# Minibinder design against a DUF4258 domain-containing protein

The target is a DUF4258 domain-containing protein from Ignavibacteria.

Target sequence: MSNFILSEHAKKVITERKIDVKWIDQACRKPDHVDNDKKSINLEHRLKIITDYDNRVLRVVCNVESDPITIVTAFFDRRMKGELK

Starting binder: QRSFKGLSPREQREYVLREGGAEISALVNEAVQSDRPMTAAQLESEAKTMFSDVPPDVLAVVLDIVREWFEKESAKVEAEEAARAAAQ

In silico complex, binder last:
């Protein structure tokens, strides 16, 4: 079980976009891919293929400066669908 | 204690990038890359909410950076998508 904190923005978008918190947990614990953010060295982008939702790719943006990590935002990435294996 | 107003414009930008640059980067990336992309107006509204606890002069610098990064990233994505469409 991943230990993370949801930012206020992350809480809002998770509710508005109907992102299941279990998907956030899956991305944090067992990402299919991890990118580093090009503008901030403290951010990791953890990507997870969500089989329960048409294999869409969930991108979870994590600030790893803190322990536990802080989830800054989460969204389905329109450019990554079908790009991960 | 030195106030934010007493900083030069360069120092003010550096302060904001150090204290909030990660959040600004995340929000701009979301605005551009999401399957529900944001308009500039929506992005500014989200930034004001995210930075609701900072003084107005700090927020003004945050919004300047948000606008700058959004404009650059949006232009980059539009160019890439146009190039992809032309290649088909």

All structures and binding outcomes here were computed, and none was measured.

## Binder helices 2 and 3 and the target's strands

The first design combined Ala26→Val and Leu27→Ala in binder helix 2, and the pair probably impaired binding relative to the starting binder. Ala26 had rested against Val61 and Val72 on the target's strands, whereas valine reached only Val61. Shortening Leu27 removed its contact with target His9. Binder Glu46 and Thr49 moved against that histidine, but Ala22 left target Leu43, and the hydrogen bonds from binder Ser25 to target Asp37 and from binder Glu30 to His9 disappeared. Either edit could have unsettled the helix. The starting binder remained the incumbent.

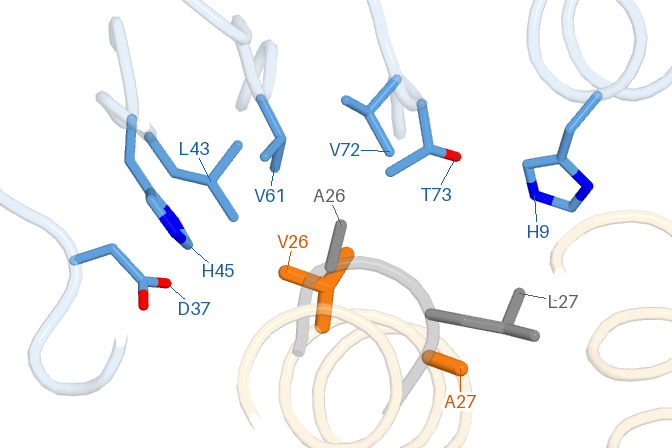
Ala26→Val and Leu27→Ala near target His9, Leu43, Val61 and Val72, with old side chains in gray, new ones in orange and target residues in blue. In every panel, a dashed line is a polar contact in that particular model; the description keeps to bonds found in a majority of the models.

Ser45→Glu, in helix 3, made for an essentially unchanged binder in the prediction. Neither serine nor glutamate kept up any contact with the target, so the added charge had no partner there. Neighboring Glu46 gained packing and a hydrogen bond with target His9, without evident benefit. The edit was not kept.

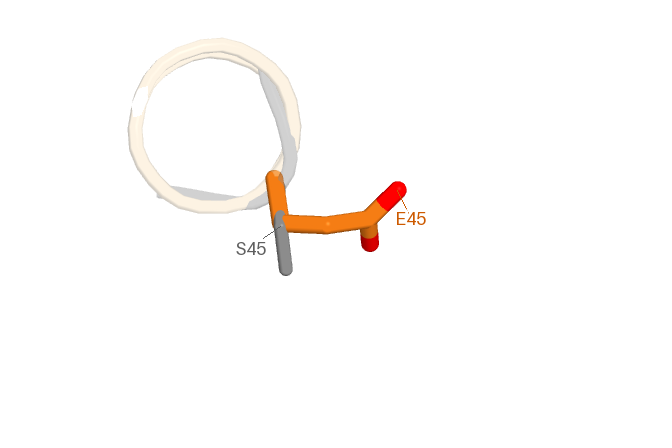
Ser45→Glu, with no target residue near enough to be drawn.

According to the structural model, Ala26→His with Leu27→Phe sharply decreased binding. The variant could not be placed reliably on the target, leaving no new contacts to interpret. A plausible inference is that a polar ring did not fit where alanine's methyl group had met target Val61 and Val72, although the larger residue at 27 could also have contributed. Both edits were dropped.

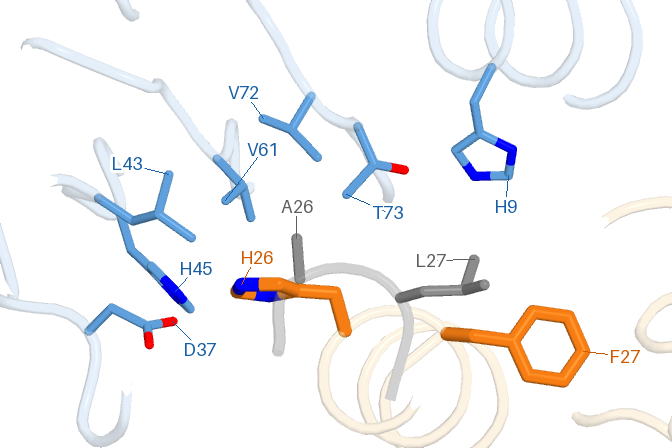
Ala26→His and Leu27→Phe, shown with target His9, Val61, Val72 and nearby residues.

## Helix 4, position 27 and the target's loops

Glu73→Pro, in helix 4, read as a large probable loss of affinity. Glu73 had only grazed target Lys39, and the proline variant had no dependable bound structure. Proline lacks the amide hydrogen needed for helical hydrogen bonding, so damage to the binder's own helix seemed a likelier cause than the loss of so marginal a contact. The incumbent stood.

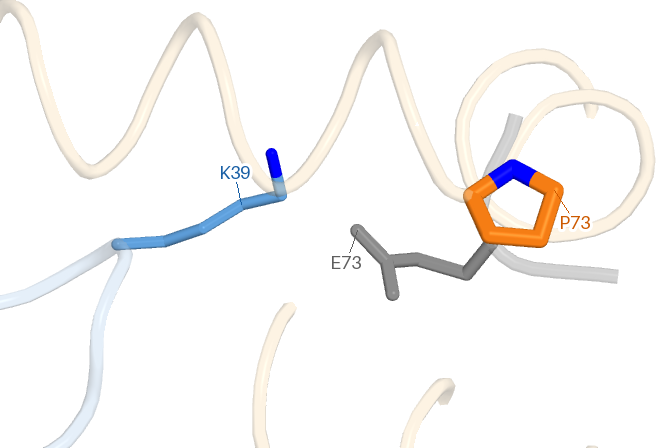
Glu73→Pro near target Lys39, with the variant laid onto the earlier design's pose.

Modeling suggested that, with Leu27→Phe alone, the binder retained about the same affinity. Phenylalanine only brushed target His9, where leucine had been in firm contact. Binder Ser25 lost its bond to target Asp37 and Ala26 left target Val72, while binder Ala22 and Glu23 found target Lys39 and Leu43, respectively. This tolerance pointed to His26, alone or in combination, as the trouble in the earlier histidine and phenylalanine design. Leu27 was retained.

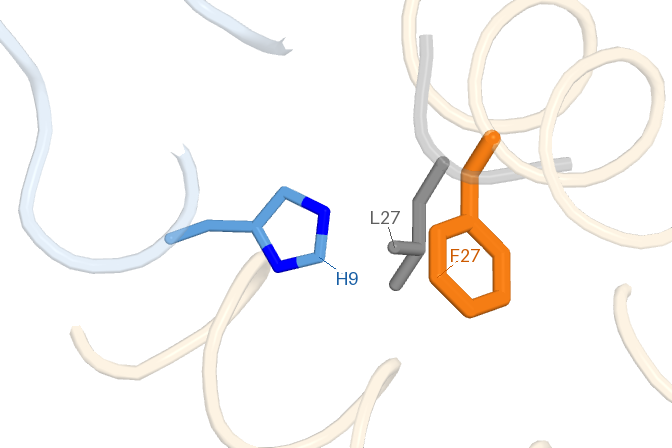
Leu27→Phe beside target His9.

Set against the incumbent, Lys76→Arg with Glu81→Asp came out better in predicted binding. Lys76 had merely lain near the like-charged target Lys38. Arginine made packing contact with that lysine, though it was now close to the positive charge of target Arg79 as well. At 81, the shorter acid formed a salt bridge with Arg79 in place of glutamate's bridge with Arg78. Both changes faced basic loops of the target, and this design could not separate their effects. It became the incumbent.

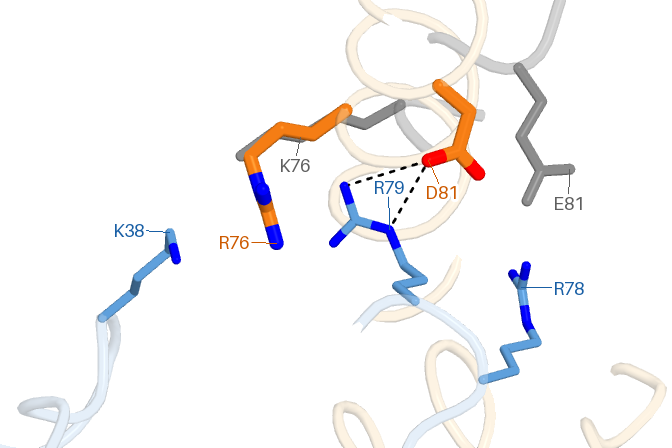
Lys76→Arg and Glu81→Asp with target Lys38, Arg78 and Arg79.

Gln33→Pro together with Arg76→Phe probably impaired binding severely. At the end of helix 2, proline preserved the contact with target Phe75 and the backbone hydrogen bond with Arg78, but gave up glutamine's packing and hydrogen bond with Arg79. Phe76 only skimmed target Lys38 and Arg79, and binder Glu30 lost its packing against target Arg17. Removing the like charge at 76 did not rescue the pair, nor did a new salt bridge from binder Glu73 to Lys38. Either edit might have been responsible, and neither was kept.

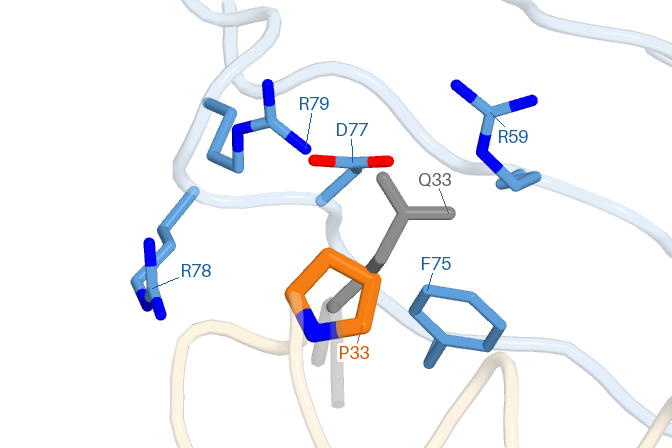
Gln33→Pro with target Arg59, Phe75, Asp77, Arg78 and Arg79.

## Positions 46, 76 and 26 around the binding face

Glu46→Asp, in helix 3, made for a much worse binder in the prediction. Aspartate kept the salt bridge to Lys12 on the target's helix and added contact with His9, while binder Ala26 lost touch with target Val72. The contacts did not explain a loss this large. Possibly the shorter side chain could reach Lys12 only at a cost to the fit elsewhere. Glu46 stayed.

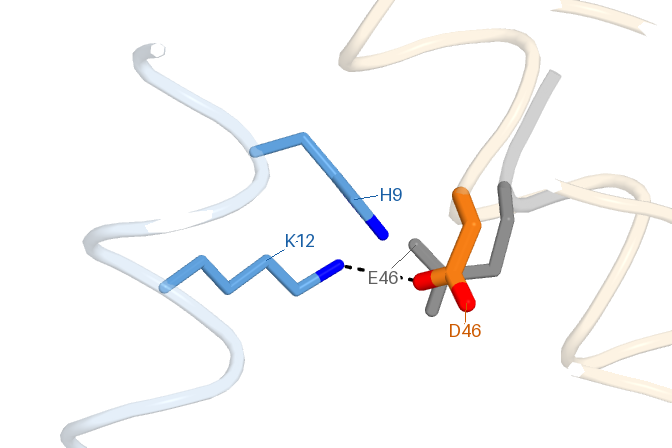
Glu46→Asp beside target His9 and Lys12.

According to the structural model, the reversion Arg76→Lys decreased binding. Lysine remained near the positive charge of target Lys38 but lacked arginine's packing against it. Because Asp81 was unchanged, this design isolated position 76 and showed that arginine contributed in that background. Its longer side chain and flat guanidinium group may have supplied enough contact to outweigh the repulsion. The incumbent kept Arg76.

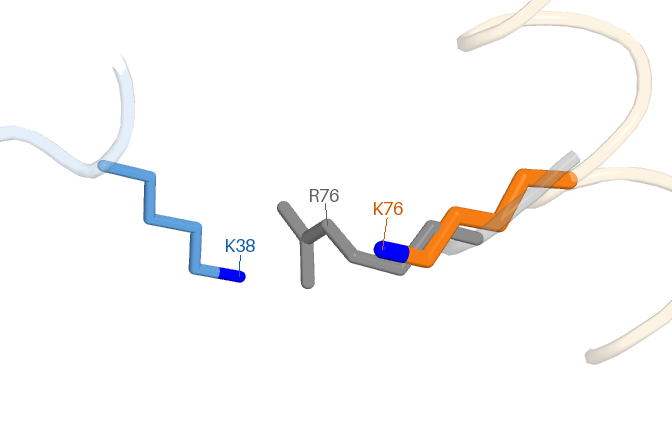
Arg76→Lys beside target Lys38.

Ala26→Ile read as a probable loss of affinity. Like valine before it, isoleucine touched target Val61 but not Val72, and again the Ala22 contact with target Leu43 and the Ser25 bond to target Asp37 were lost. Binder Glu30 stopped packing against target Arg17, while Glu46 shifted to form a salt bridge with that arginine, close to the like-charged target Glu16. This single edit suggested that extra bulk at 26 displaced helix 2 even when it was hydrophobic. It was discarded.

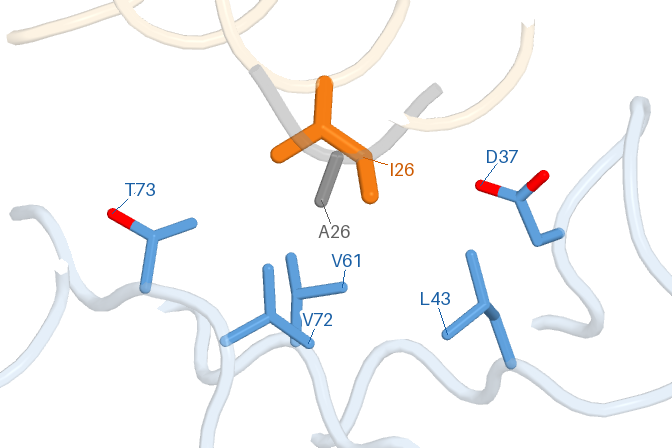
Ala26→Ile with target Asp37, Leu43, Val61, Val72 and Thr73.

Modeling suggested that, upon Glu46→His, the binder lost affinity. Histidine lay against target His9 and Lys12 and hydrogen-bonded to His9, but the salt bridge was gone, as were the links from binder Ser25 to target Asp37 and from Ala26 to target Val72. Aspartate had kept the bridge and fared worse still, so charge alone could not account for the preference. Glutamate's reach and flexibility probably mattered too, and it was retained.

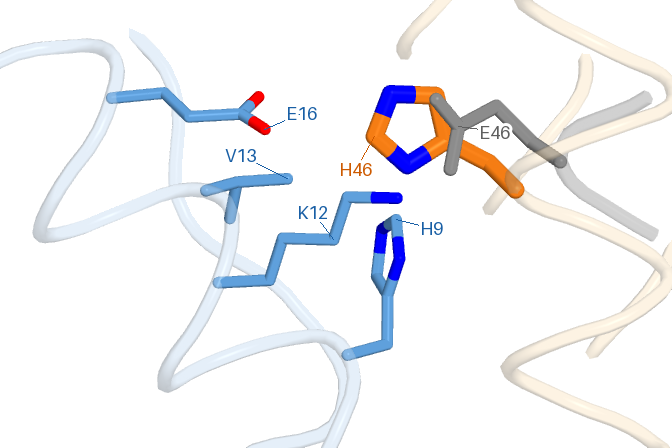
Glu46→His with target His9, Lys12, Val13 and Glu16.

## Along helix 2, from Arg79 to Leu43 of the target

Compared with the incumbent, Gln33→Glu with Ala83→Arg was predicted to bind better. Glutamate held on to target Phe75 and the backbone bond with Arg78, and replaced glutamine's packing and hydrogen bond to Arg79 with a salt bridge. An acid plausibly suited this arginine-rich patch despite the nearby target Asp77. Position 83, in helix 4, made no lasting target contact as either residue. The contacts therefore pointed to Glu33, but no design tested it alone. Both edits were carried forward.

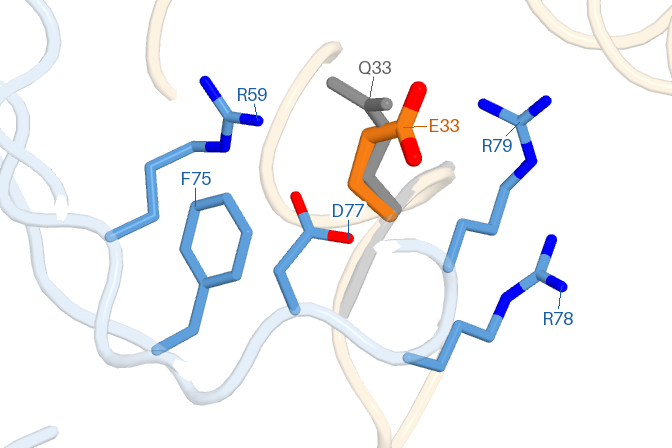
Gln33→Glu with target Arg59, Phe75, Asp77, Arg78 and Arg79.

Glu23→Lys with Ala26→Met probably impaired binding by a wide margin. Lysine lost the faint contacts that Glu23 had made with target Asn63 and Val72. Methionine touched both Val61 and Val72 and extended to Thr73, yet binder Ala22, Ser25 and Leu27 lost their respective contacts with target Leu43, Asp37 and His9. The pattern again suggested a helix pushed out of place by a larger residue at 26, although the charge reversal at 23 could have shared the blame. Neither edit was kept.

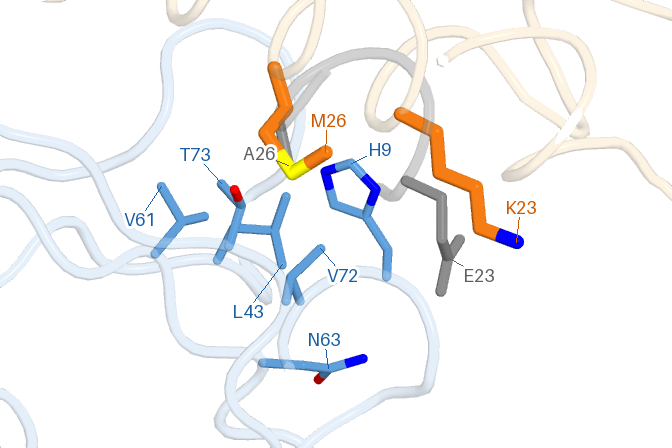
Glu23→Lys and Ala26→Met with target His9, Leu43, Val61, Asn63, Val72 and Thr73.

Asn29→Ser made for a better binder in the prediction. Asparagine had leaned on His45 in a target strand, whereas serine made only glancing contact with Asp37, His45 and Phe75. No new bond at this position explained the gain. A smaller neutral side chain may simply have let helix 2 settle more comfortably. This design became the incumbent.

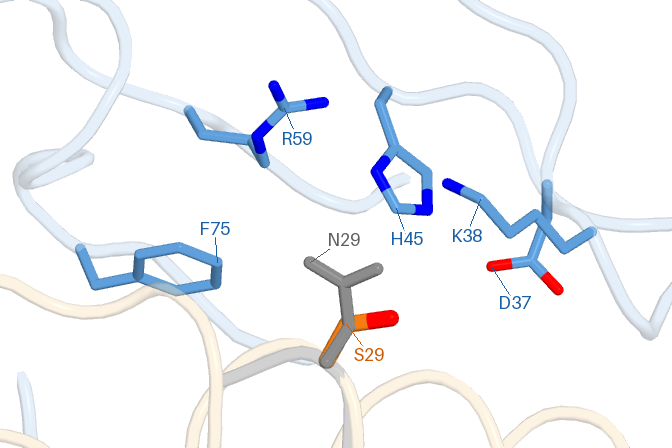
Asn29→Ser with target Asp37, Lys38, His45, Arg59 and Phe75.

According to the structural model, Ala26→Tyr with Leu27→Tyr greatly decreased binding. No trustworthy arrangement of the complex emerged. Since an aromatic ring had been tolerated at 27, and every design that enlarged 26 had lost ground, Tyr26 crowding target Val61 and Val72 was the likelier cause, though it was not tested separately. The incumbent was unchanged.

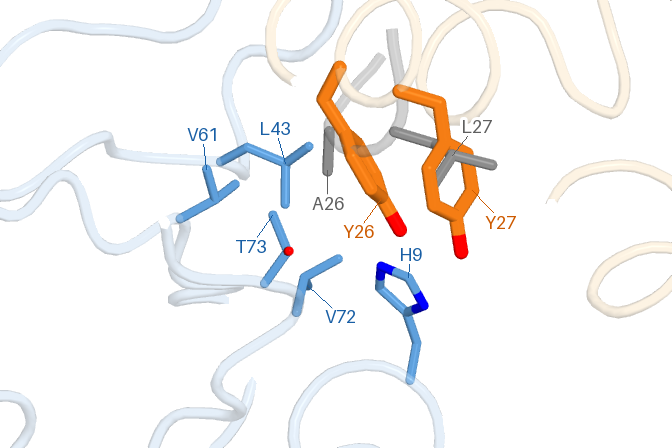
Ala26→Tyr and Leu27→Tyr with target His9, Leu43, Val61, Val72 and Thr73.

Ala22→Ser with Ser29→Glu read as a large probable loss of affinity. Ser22 still touched target Leu43, as alanine had. Glu29 formed a salt bridge with target Arg59 but sat near the acidic Asp37 and Asp77. Binder Glu33, which in the incumbent bridged to Arg59, switched to Arg79, and the Ser25 bond to Asp37 and Ala26 contact with target Val72 were lost. The new acid may thus have taken over an existing partner while adding repulsion, though a cost from Ser22 could not be excluded. Both edits were dropped.

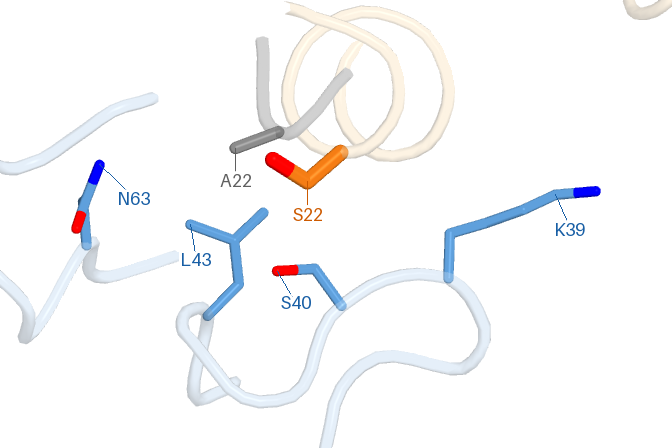
Ala22→Ser with target Lys39, Ser40, Leu43 and Asn63.

## The resulting interface

The best design overall carried Asn29→Ser, Gln33→Glu, Lys76→Arg, Glu81→Asp and Ala83→Arg. It was predicted to bind far better than the starting binder, and its interface was modeled with confidence.

Final binder: QRSFKGLSPREQREYVLREGGAEISALVSEAVESDRPMTAAQLESEAKTMFSDVPPDVLAVVLDIVREWFEKESARVEAEDARRAAAQ

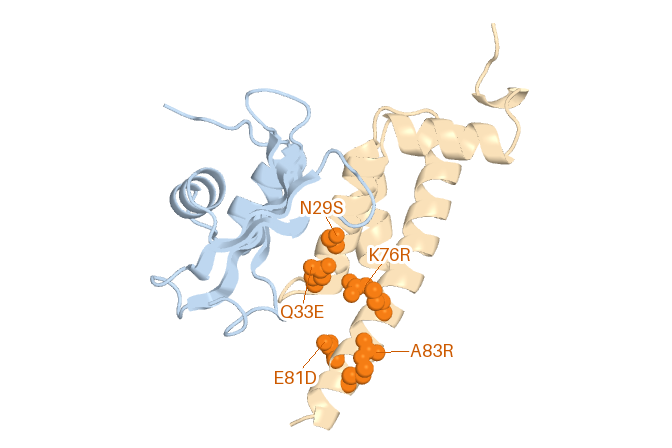
The whole final complex, with the target in pale blue, the binder in pale orange and side chains that differ from the start as orange spheres.

The predictions favored a binder whose helix 2 lay close against the target's strands, with small residues on that face: alanine at 26 against Val61 and Val72, and neutral serine at 29. Position 27, by target His9, accepted leucine or phenylalanine. Several contacts came from binder residues that were never edited, so their alternatives remain unknown. Glu30 engaged target His9, Arg17, Thr73 and Phe75, Asp35 engaged Arg56 and the backbone of Phe76, and Ser25 bonded to Asp37.

Around this core, the predictions favored acids facing the target's basic residues. Glutamate at 46 reached Lys12 and outperformed both aspartate and histidine. Glu33 paired with Arg59, and Glu80 and Asp81 served the loop bearing Arg78 and Arg79, although Glu33 and Asp81 each arrived with a second edit. Position 76 was an exception to simple charge matching, with arginine preferred over lysine beside target Lys38.

The predictions argued against added bulk at 26, any shortening of the acid at 46 and proline at 73 within helix 4. Less certainly, because they were tested only in pairs, they also disfavored proline at 33 and an acid at 29 near target Asp37 and Asp77.